# Mutating a nanobody against an archaeal Toprim domain protein

The target was a Toprim domain-containing protein from Archaea. The modelled binding site lay mainly along its N-terminal helix and its C-terminal end.

Target sequence: MEEAEEILGEIERLKESGKAVVAEGIKDLAALKKLGLKNIYIISAPLFEVCEKIGENNDETAILTDLDREGKLLYSKIKENLTRLGVKIDDRLRERLFRTKLVHMQGLDTYIENLMSS

Starting nanobody sequence: EVQLVESGGGLVQPGGSLRLSCAASGFPEFANLDIGWVRRAPGKGEELVARIDPSDGSTSYADSVKGRFTISADISKNTAYLQMNSLRVEDTAVYYCARGIMGLRSGRIFGLYWGQGTLVTVSS

Computed backbone of the complex, before any changes:
């Protein structure tokens, strides 16, 4: 419950700030939209191009790639590109999610829904 | 600094009306979070009374207040209002404004930010 409330809090803080969120694909986008996040970028083009688009409009970004080996590699590449462009990385939600059994971001909405009354 | 300041509570007779206000300050963008009221009555748990998403105006209400209470938001004033009509003794509670609200399966209400609470007493 304490972990769950910390995750809920970080999700609401992302909503409050309106900062950019990077997702791997369309299923991840759908999950994040259900949670109320709006400023979402999908990795659908060469990586540097989406990172440049993020950098044009955002000072800070949360990177929500999957938490498995491949997702960690992708996270590192995105972070490297965004940092080069002067974009700050918000790791608060991601760090909390590593303390759960969640691996794939497309499951985040279900994880949160299981905490909610409806 | 983020602040939620409630006003409008007080003593009213059954069948009467009150209007609660919640003024939000210190938020980067008022429309980015929902805003609503949670009430606590003596000997009862928490109840999410009403919620509004200022970005699109969508609302939800507890079954106990549907048809009697109306929530609204004025983005230009960073303020939400709860119009409470046809008040009943059962509506007596401390009403808390909250933002970043989620109802939990445990029966608790999660809120990222909370106001100080305002007492509403419905009594003859």
């Amino acid at each position: 419950m304490e972990e769950a409330e910390e995750i809920l809090g970080e999700i609401e803080r992302l909503k409050e700030s309106g900062k950019a969120v990077v997702a791997e694909g369309i299923k991840d986008l759908a999950a994040l939209k259900k949670l109320g996040l709006k400023n979402i970028y999908i990795i659908s083009a060469p990586l540097f191009e989406v990172c440049e688009k993020i950098g044009e409009n955002n000072d800070e970004t949360a990177i929500l790639t999957d938490l498995d080996r491949e997702g960690k590699l992708l996270y590192s590449k995105i972070k490297e590109n965004l940092t080069r462009l002067g974009v700050k990385i918000d790791d608060r939600l991601r760090e909390r999610l590593f303390r759960t059994k969640l691996v794939h971001m497309q499951g985040l909405d279900t994880y949160i829904e299981n905490l909610m009354s409806s | 600094e983020v602040q939620l300041v409630e006003s409008g509570g007080g003593l009213v007779q059954p069948g009467g009306s009150l209007r609660l206000s919640c003024a939000a300050s210190g938020f980067p963008e008022f429309a980015n979070l929902d805003i609503g009221w949670v009430r606590r009555a003596p000997g009862k748990g928490e109840e999410l009374v009403a919620r509004i998403d200022p970005s699109d105006g969508s609302t939800s209400y507890a079954d106990s207040v549907k048809g009697r209470f109306t929530i609204s938001a004025d983005i230009s004033k960073n303020t939400a209002y709860l119009q409470m009509n046809s008040l009943r003794v059962e509506d007596t509670a401390v009403y808390y404004c909250a933002r970043g609200i989620m109802g939990l399966r445990s029966g608790r209400i999660f809120g990222l930010y909370w106001g100080q609470g305002t007492l509403v007493t419905v009594s003859s």

Residues are numbered sequentially along each chain, not by an antibody scheme. All structures and binding effects were computed rather than measured, so they may be mistaken. Each mutant was made from and compared with the working design, the best sequence up to that point.

1. The first mutation was P to N at position 28 in CDR1, where proline rested against target E16. It was predicted to be neutral and was not kept. The asparagine hydrogen-bonded to target E16 and S17, but binder S55 lost its bond to target K38, and binder Y113 lost contact with target E16. The gains and losses may have cancelled.

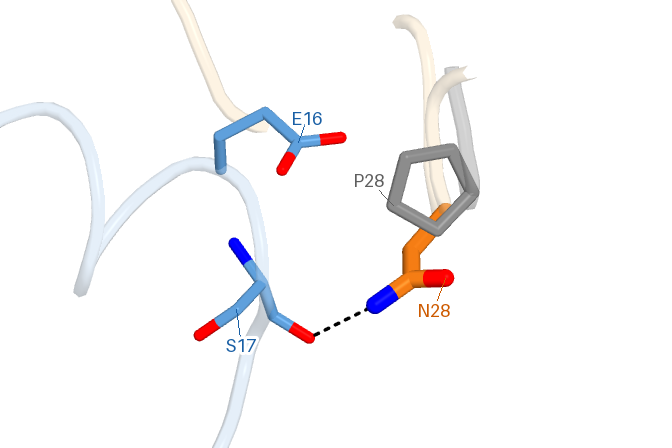
P to N at position 28, with the old side chain in gray, the new one in orange, and target E16 and S17 in blue. Here and below, any dashes link polar atoms that lie close in one sampled model; the discussion ignores those that don't recur across predictions.

2. L to S at position 33 replaced a CDR1 leucine that lay against target K15 and E16. The predicted effect was strongly negative. No reliable binding arrangement emerged, perhaps because a small polar serine could not cover the hydrocarbon stems of those charged side chains.

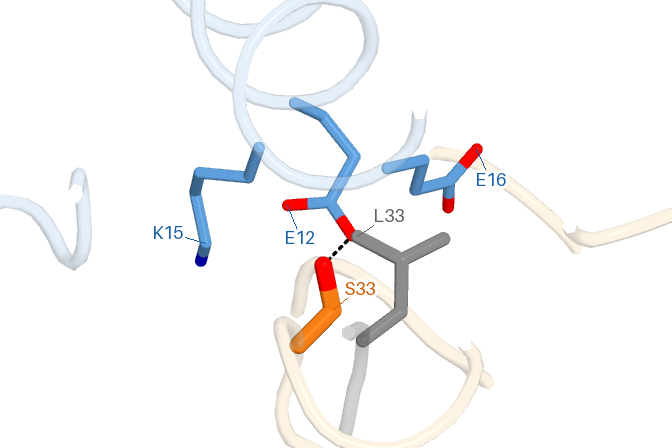
L to S at position 33, with target E12, K15 and E16.

3. E to N at position 29 changed a CDR1 glutamate that had no consistent contact with the target. This was predicted to be beneficial, and the mutant became the working design. The asparagine only grazed target E16 and S17, while binder P28 stopped packing against E16. The contacts explained little, but removing a negative charge near an acidic helix may have eased repulsion.

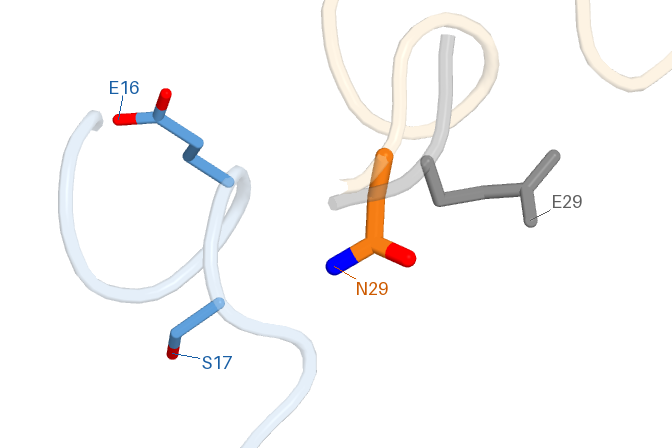
E to N at position 29, with target E16 and S17.

4. In CDR3, Y to F at position 113 removed the hydroxyl from a tyrosine that both hydrogen-bonded to target E16 and packed against it. The mutation was expected to reduce affinity sharply. The nanobody could not be placed with confidence. Since the ring remained, the hydroxyl's bond was probably the important loss.

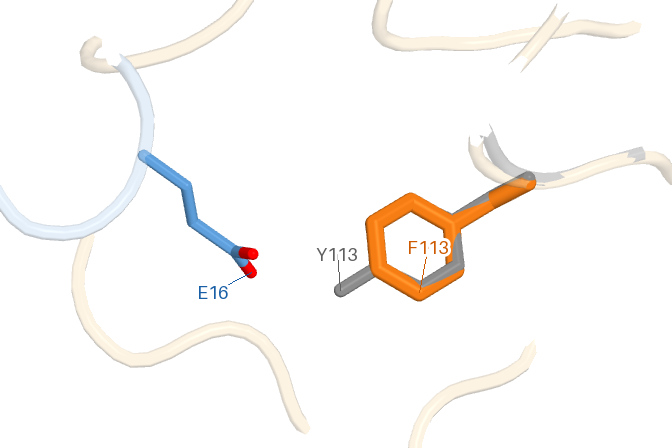
Y to F at position 113, overlaid on the earlier design's pose, with target E16.

5. L to K at position 104 put a charge in place of a CDR3 leucine that touched target M116. It was predicted to destabilize the complex greatly, and the binding geometry was uncertain. An ammonium group is costly to withdraw from water and may have been a poor neighbor for the nonpolar methionine.

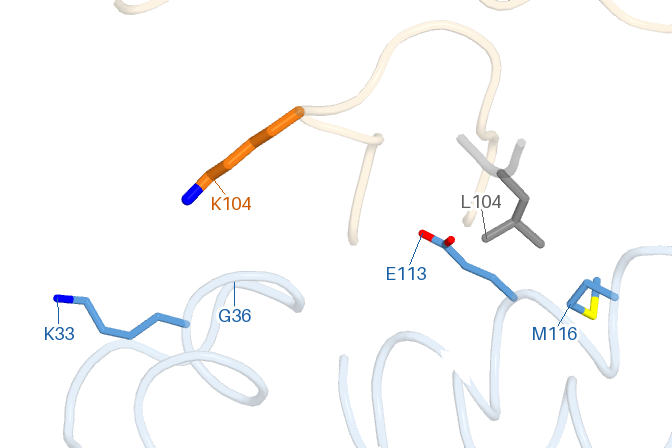
L to K at position 104, overlaid on the earlier design's pose, with target K33, G36, E113 and M116.

6. Y to R at position 113 returned to the CDR3 tyrosine that lay against target E16 and bonded to it. The mutation was predicted to be highly deleterious, with no dependable model of the complex. Arginine can pair with glutamate, but this spot apparently favored a hydroxyl held on a rigid ring over a flexible positive charge.

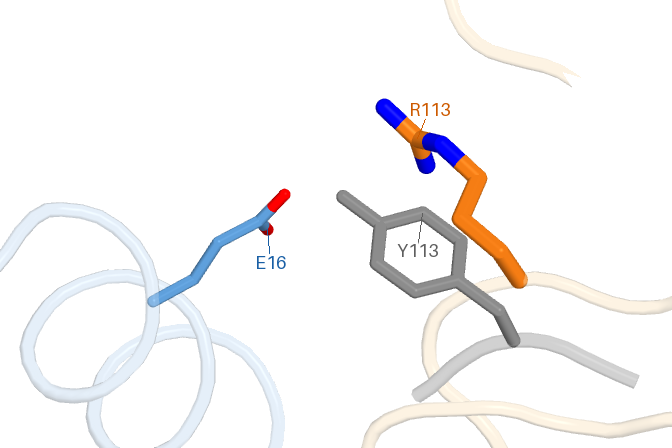
Y to R at position 113, with target E16.

7. F to M at position 110 replaced a CDR3 ring that covered target E5, L8 and G9. A large reduction in affinity was expected, and the mutant's contacts could not be assigned. Glycine leaves a flat patch on a helix, which a broad ring probably covered better than a slender methionine.

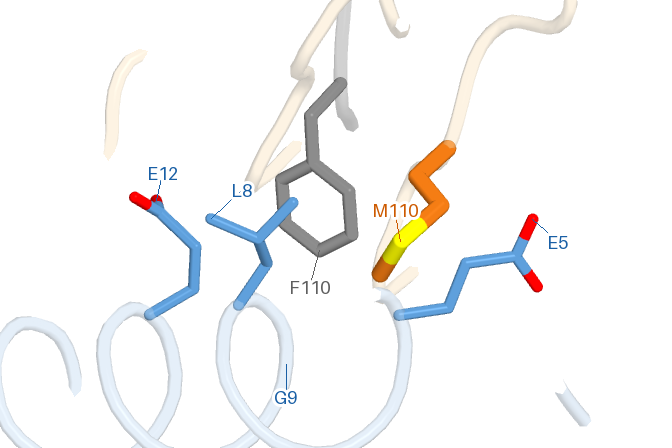
F to M at position 110, with target E5, L8, G9 and E12.

8. L to N at position 33 exchanged the CDR1 leucine beside target K15 and E16 for a polar residue of similar size. The predicted effect was negative. The asparagine kept that packing and hydrogen-bonded to target E12, K15 and E16. Binder F27 gained packing and binder R99 a salt bridge with target E16, and binder R108 reached target M1. However, binder Y113 lost its hydrogen bond to target E16. That loss and the cost of burying an amide may have outweighed the added contacts.

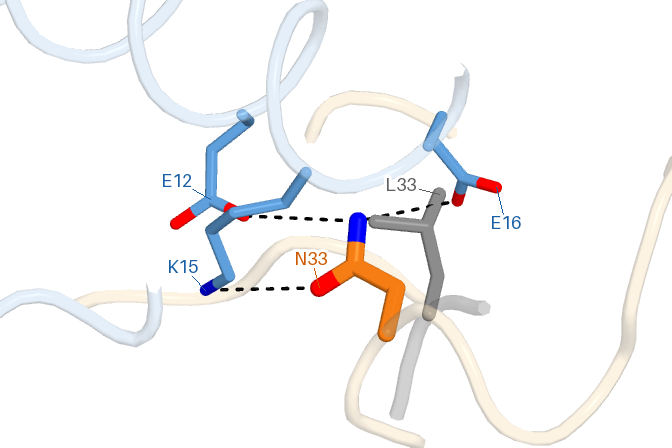
L to N at position 33, with target E12, K15 and E16.

9. M to Y at position 102 altered a CDR3 methionine that leaned on target L8. It was predicted to stabilize the complex and joined N29 in the working design. The tyrosine packed against target L8, E12 and M116 and hydrogen-bonded to E12, so it probably helped by bridging the two parts of the site. Binder P28 and L33 gained packing with target E16 and E12, respectively, and binder N32 bonded to the backbone of target K15. The bond from binder S55 to target K38 disappeared.

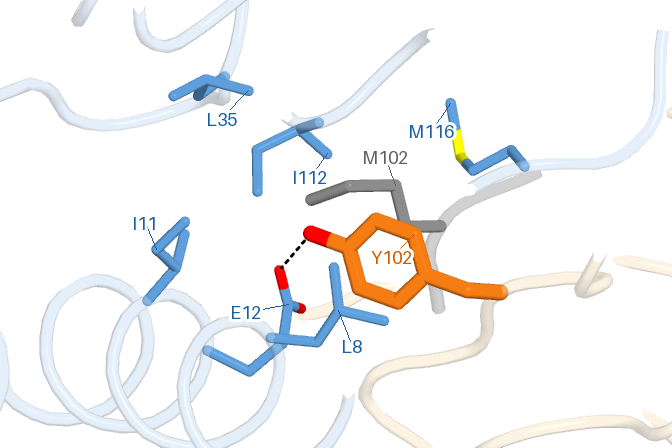
M to Y at position 102, with target L8, I11, E12, L35, I112 and M116.

10. L to D at position 33 introduced an acid where the CDR1 leucine now touched target E12, K15 and E16. This was predicted to be severely deleterious, and no convincing bound arrangement was found. A carboxylate so near the target's glutamates was probably repelled.

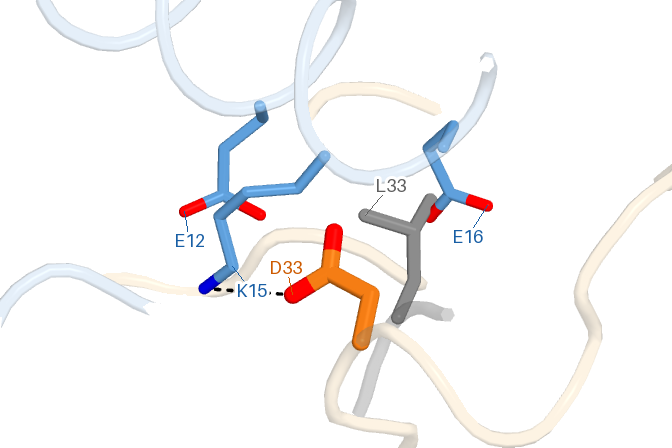
L to D at position 33, with target E12, K15 and E16.

11. Y to I at position 102 replaced the tyrosine that spanned target L8, E12 and M116 and bonded to E12. It was expected to reduce affinity. Isoleucine still met target L8 and E12, but lacked the hydrogen bond and the reach to M116, which may account for the decline. Binder L112 gained a contact with target G9, while binder N32, L33 and L104 lost theirs with target K15, E12 and E5, respectively.

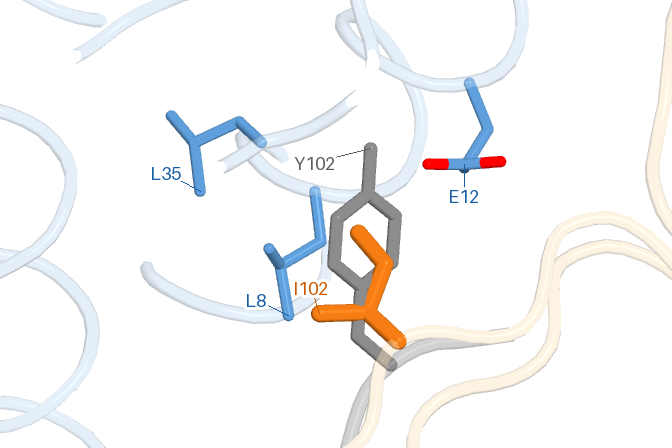
Y to I at position 102, with the old binder overlaid on the new pose beside target L8, E12 and L35.

12. L to K at position 33 placed a positive charge where leucine met target E12, K15 and E16. Strong destabilization of the complex was predicted, and the nanobody's placement was unresolved. Any attraction to the glutamates may have been offset by burying a charge beside target K15. As with serine, asparagine and aspartate, the result suggested a preference for a nonpolar side chain.

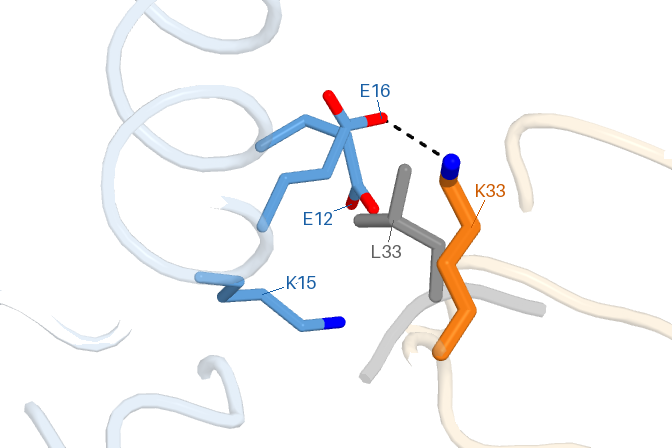
L to K at position 33, with target E12, K15 and E16.

13. Y to F at position 102 kept the ring that contacted target L8, E12 and M116 and removed the hydroxyl, the likely partner in the bond to E12. The predicted effect was strongly negative, with no trustworthy binding geometry. This pointed to the hydroxyl as important, although the contacts did not explain why isoleucine had cost less.

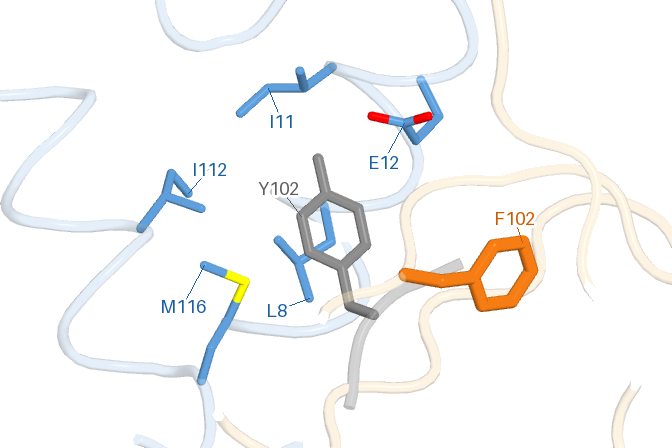
Y to F at position 102, overlaid on the earlier design's pose, with target L8, I11, E12, I112 and M116.

14. L to D at position 112 changed a CDR3 leucine that sat against target E12 and R13. The mutation was expected to reduce affinity greatly, and no clear binding mode emerged. Lost nonpolar packing and repulsion from target E12 probably outweighed any attraction to target R13.

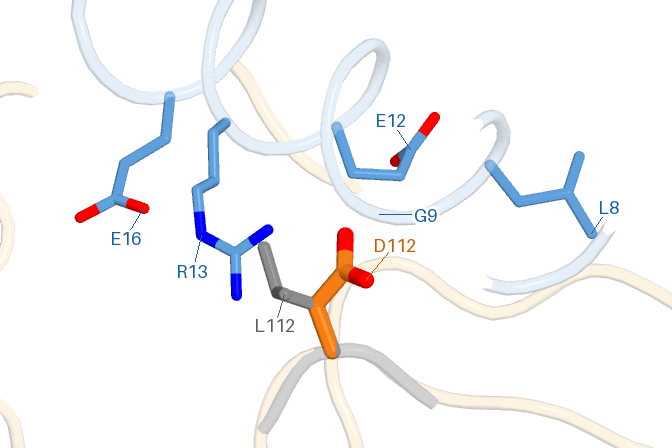
L to D at position 112, overlaid on the earlier design's pose, with target L8, G9, E12, R13 and E16.

15. G to M at position 103 added a side chain to a CDR3 residue whose backbone hydrogen-bonded to the backbone of target S117. It was expected to enhance affinity and entered the working design. The backbone bond persisted and nothing new formed, so the contacts did not explain the gain. Replacing a flexible glycine may have steadied the loop.

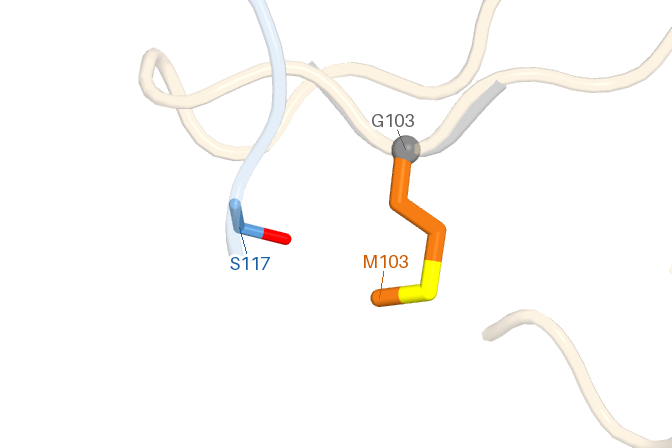
G to M at position 103, with target S117.

16. Y to L at position 102 put an aliphatic side chain where tyrosine bonded to target E12 and packed against target L8, E12 and M116. It was predicted to be highly deleterious. Leucine touched target E12 and L35 instead, and binder P28, N29 and N32 lost contacts around target K15 and E16. Like the other alternatives here, it lacked a hydroxyl, which may have helped seat the whole interface.

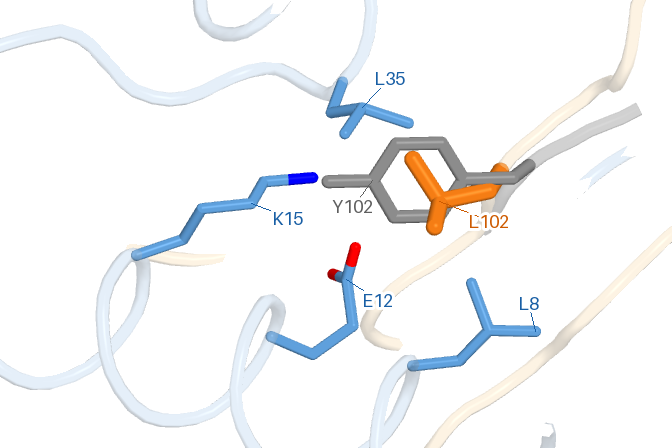
Y to L at position 102, with the old binder overlaid on the new pose beside target L8, E12, K15 and L35.

17. R to Y at position 108 replaced a CDR3 arginine that formed a salt bridge with target E5. This was predicted to destabilize the complex severely. The tyrosine hydrogen-bonded to target E5 and lay against target M1, E5 and M116, while binder P28, L104 and R105 lost packing with target E16, E5 and L115, respectively. A neutral hydrogen bond was apparently a poor substitute for the charge pair.

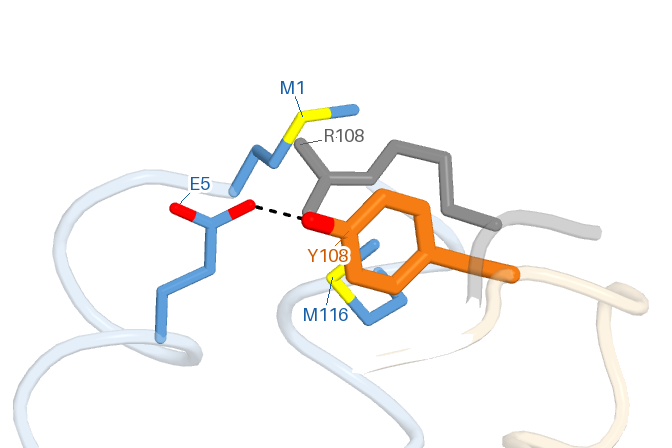
R to Y at position 108, with the old binder overlaid on the new pose beside target M1, E5 and M116.

The best design combined E to N at position 29, M to Y at position 102 and G to M at position 103. Together these were predicted to be strongly beneficial relative to the start, although confidence in the modelled interface was only moderate.

Final nanobody sequence: EVQLVESGGGLVQPGGSLRLSCAASGFPNFANLDIGWVRRAPGKGEELVARIDPSDGSTSYADSVKGRFTISADISKNTAYLQMNSLRVEDTAVYYCARGIYMLRSGRIFGLYWGQGTLVTVSS

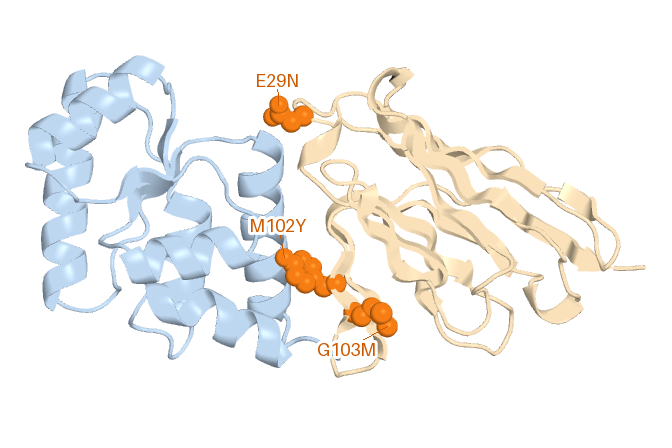
The final complex, with the target in pale blue, the binder in pale orange, and side chains that differ from the start as orange spheres.

For this target, the predictions favored nonpolar cover along the N-terminal helix, combined with well-placed partners for its glutamates. The cover came from leucine at binder positions 33, 104 and 112 and from phenylalanine at 110, which lay over target L8 and G9. The polar partners were binder Y102 for target E12, binder Y113 for target E16, and binder R108 for target E5. Binder M103 and R105 held the target's C-terminal end through backbone hydrogen bonds, with methionine preferred over glycine at 103. At the end of the helix, binder N29 and N32 bonded to the target backbone, and a neutral amide was preferred over an acid at 29.

The predictions argued against removing either tyrosine hydroxyl, giving up the ring at binder position 110 or the charge at 108, and replacing the interface leucines with polar or charged residues. Although the site was rich in charge, neither an opposite charge nor extra hydrogen bonds were enough to improve predicted binding when they displaced a well-fitted contact.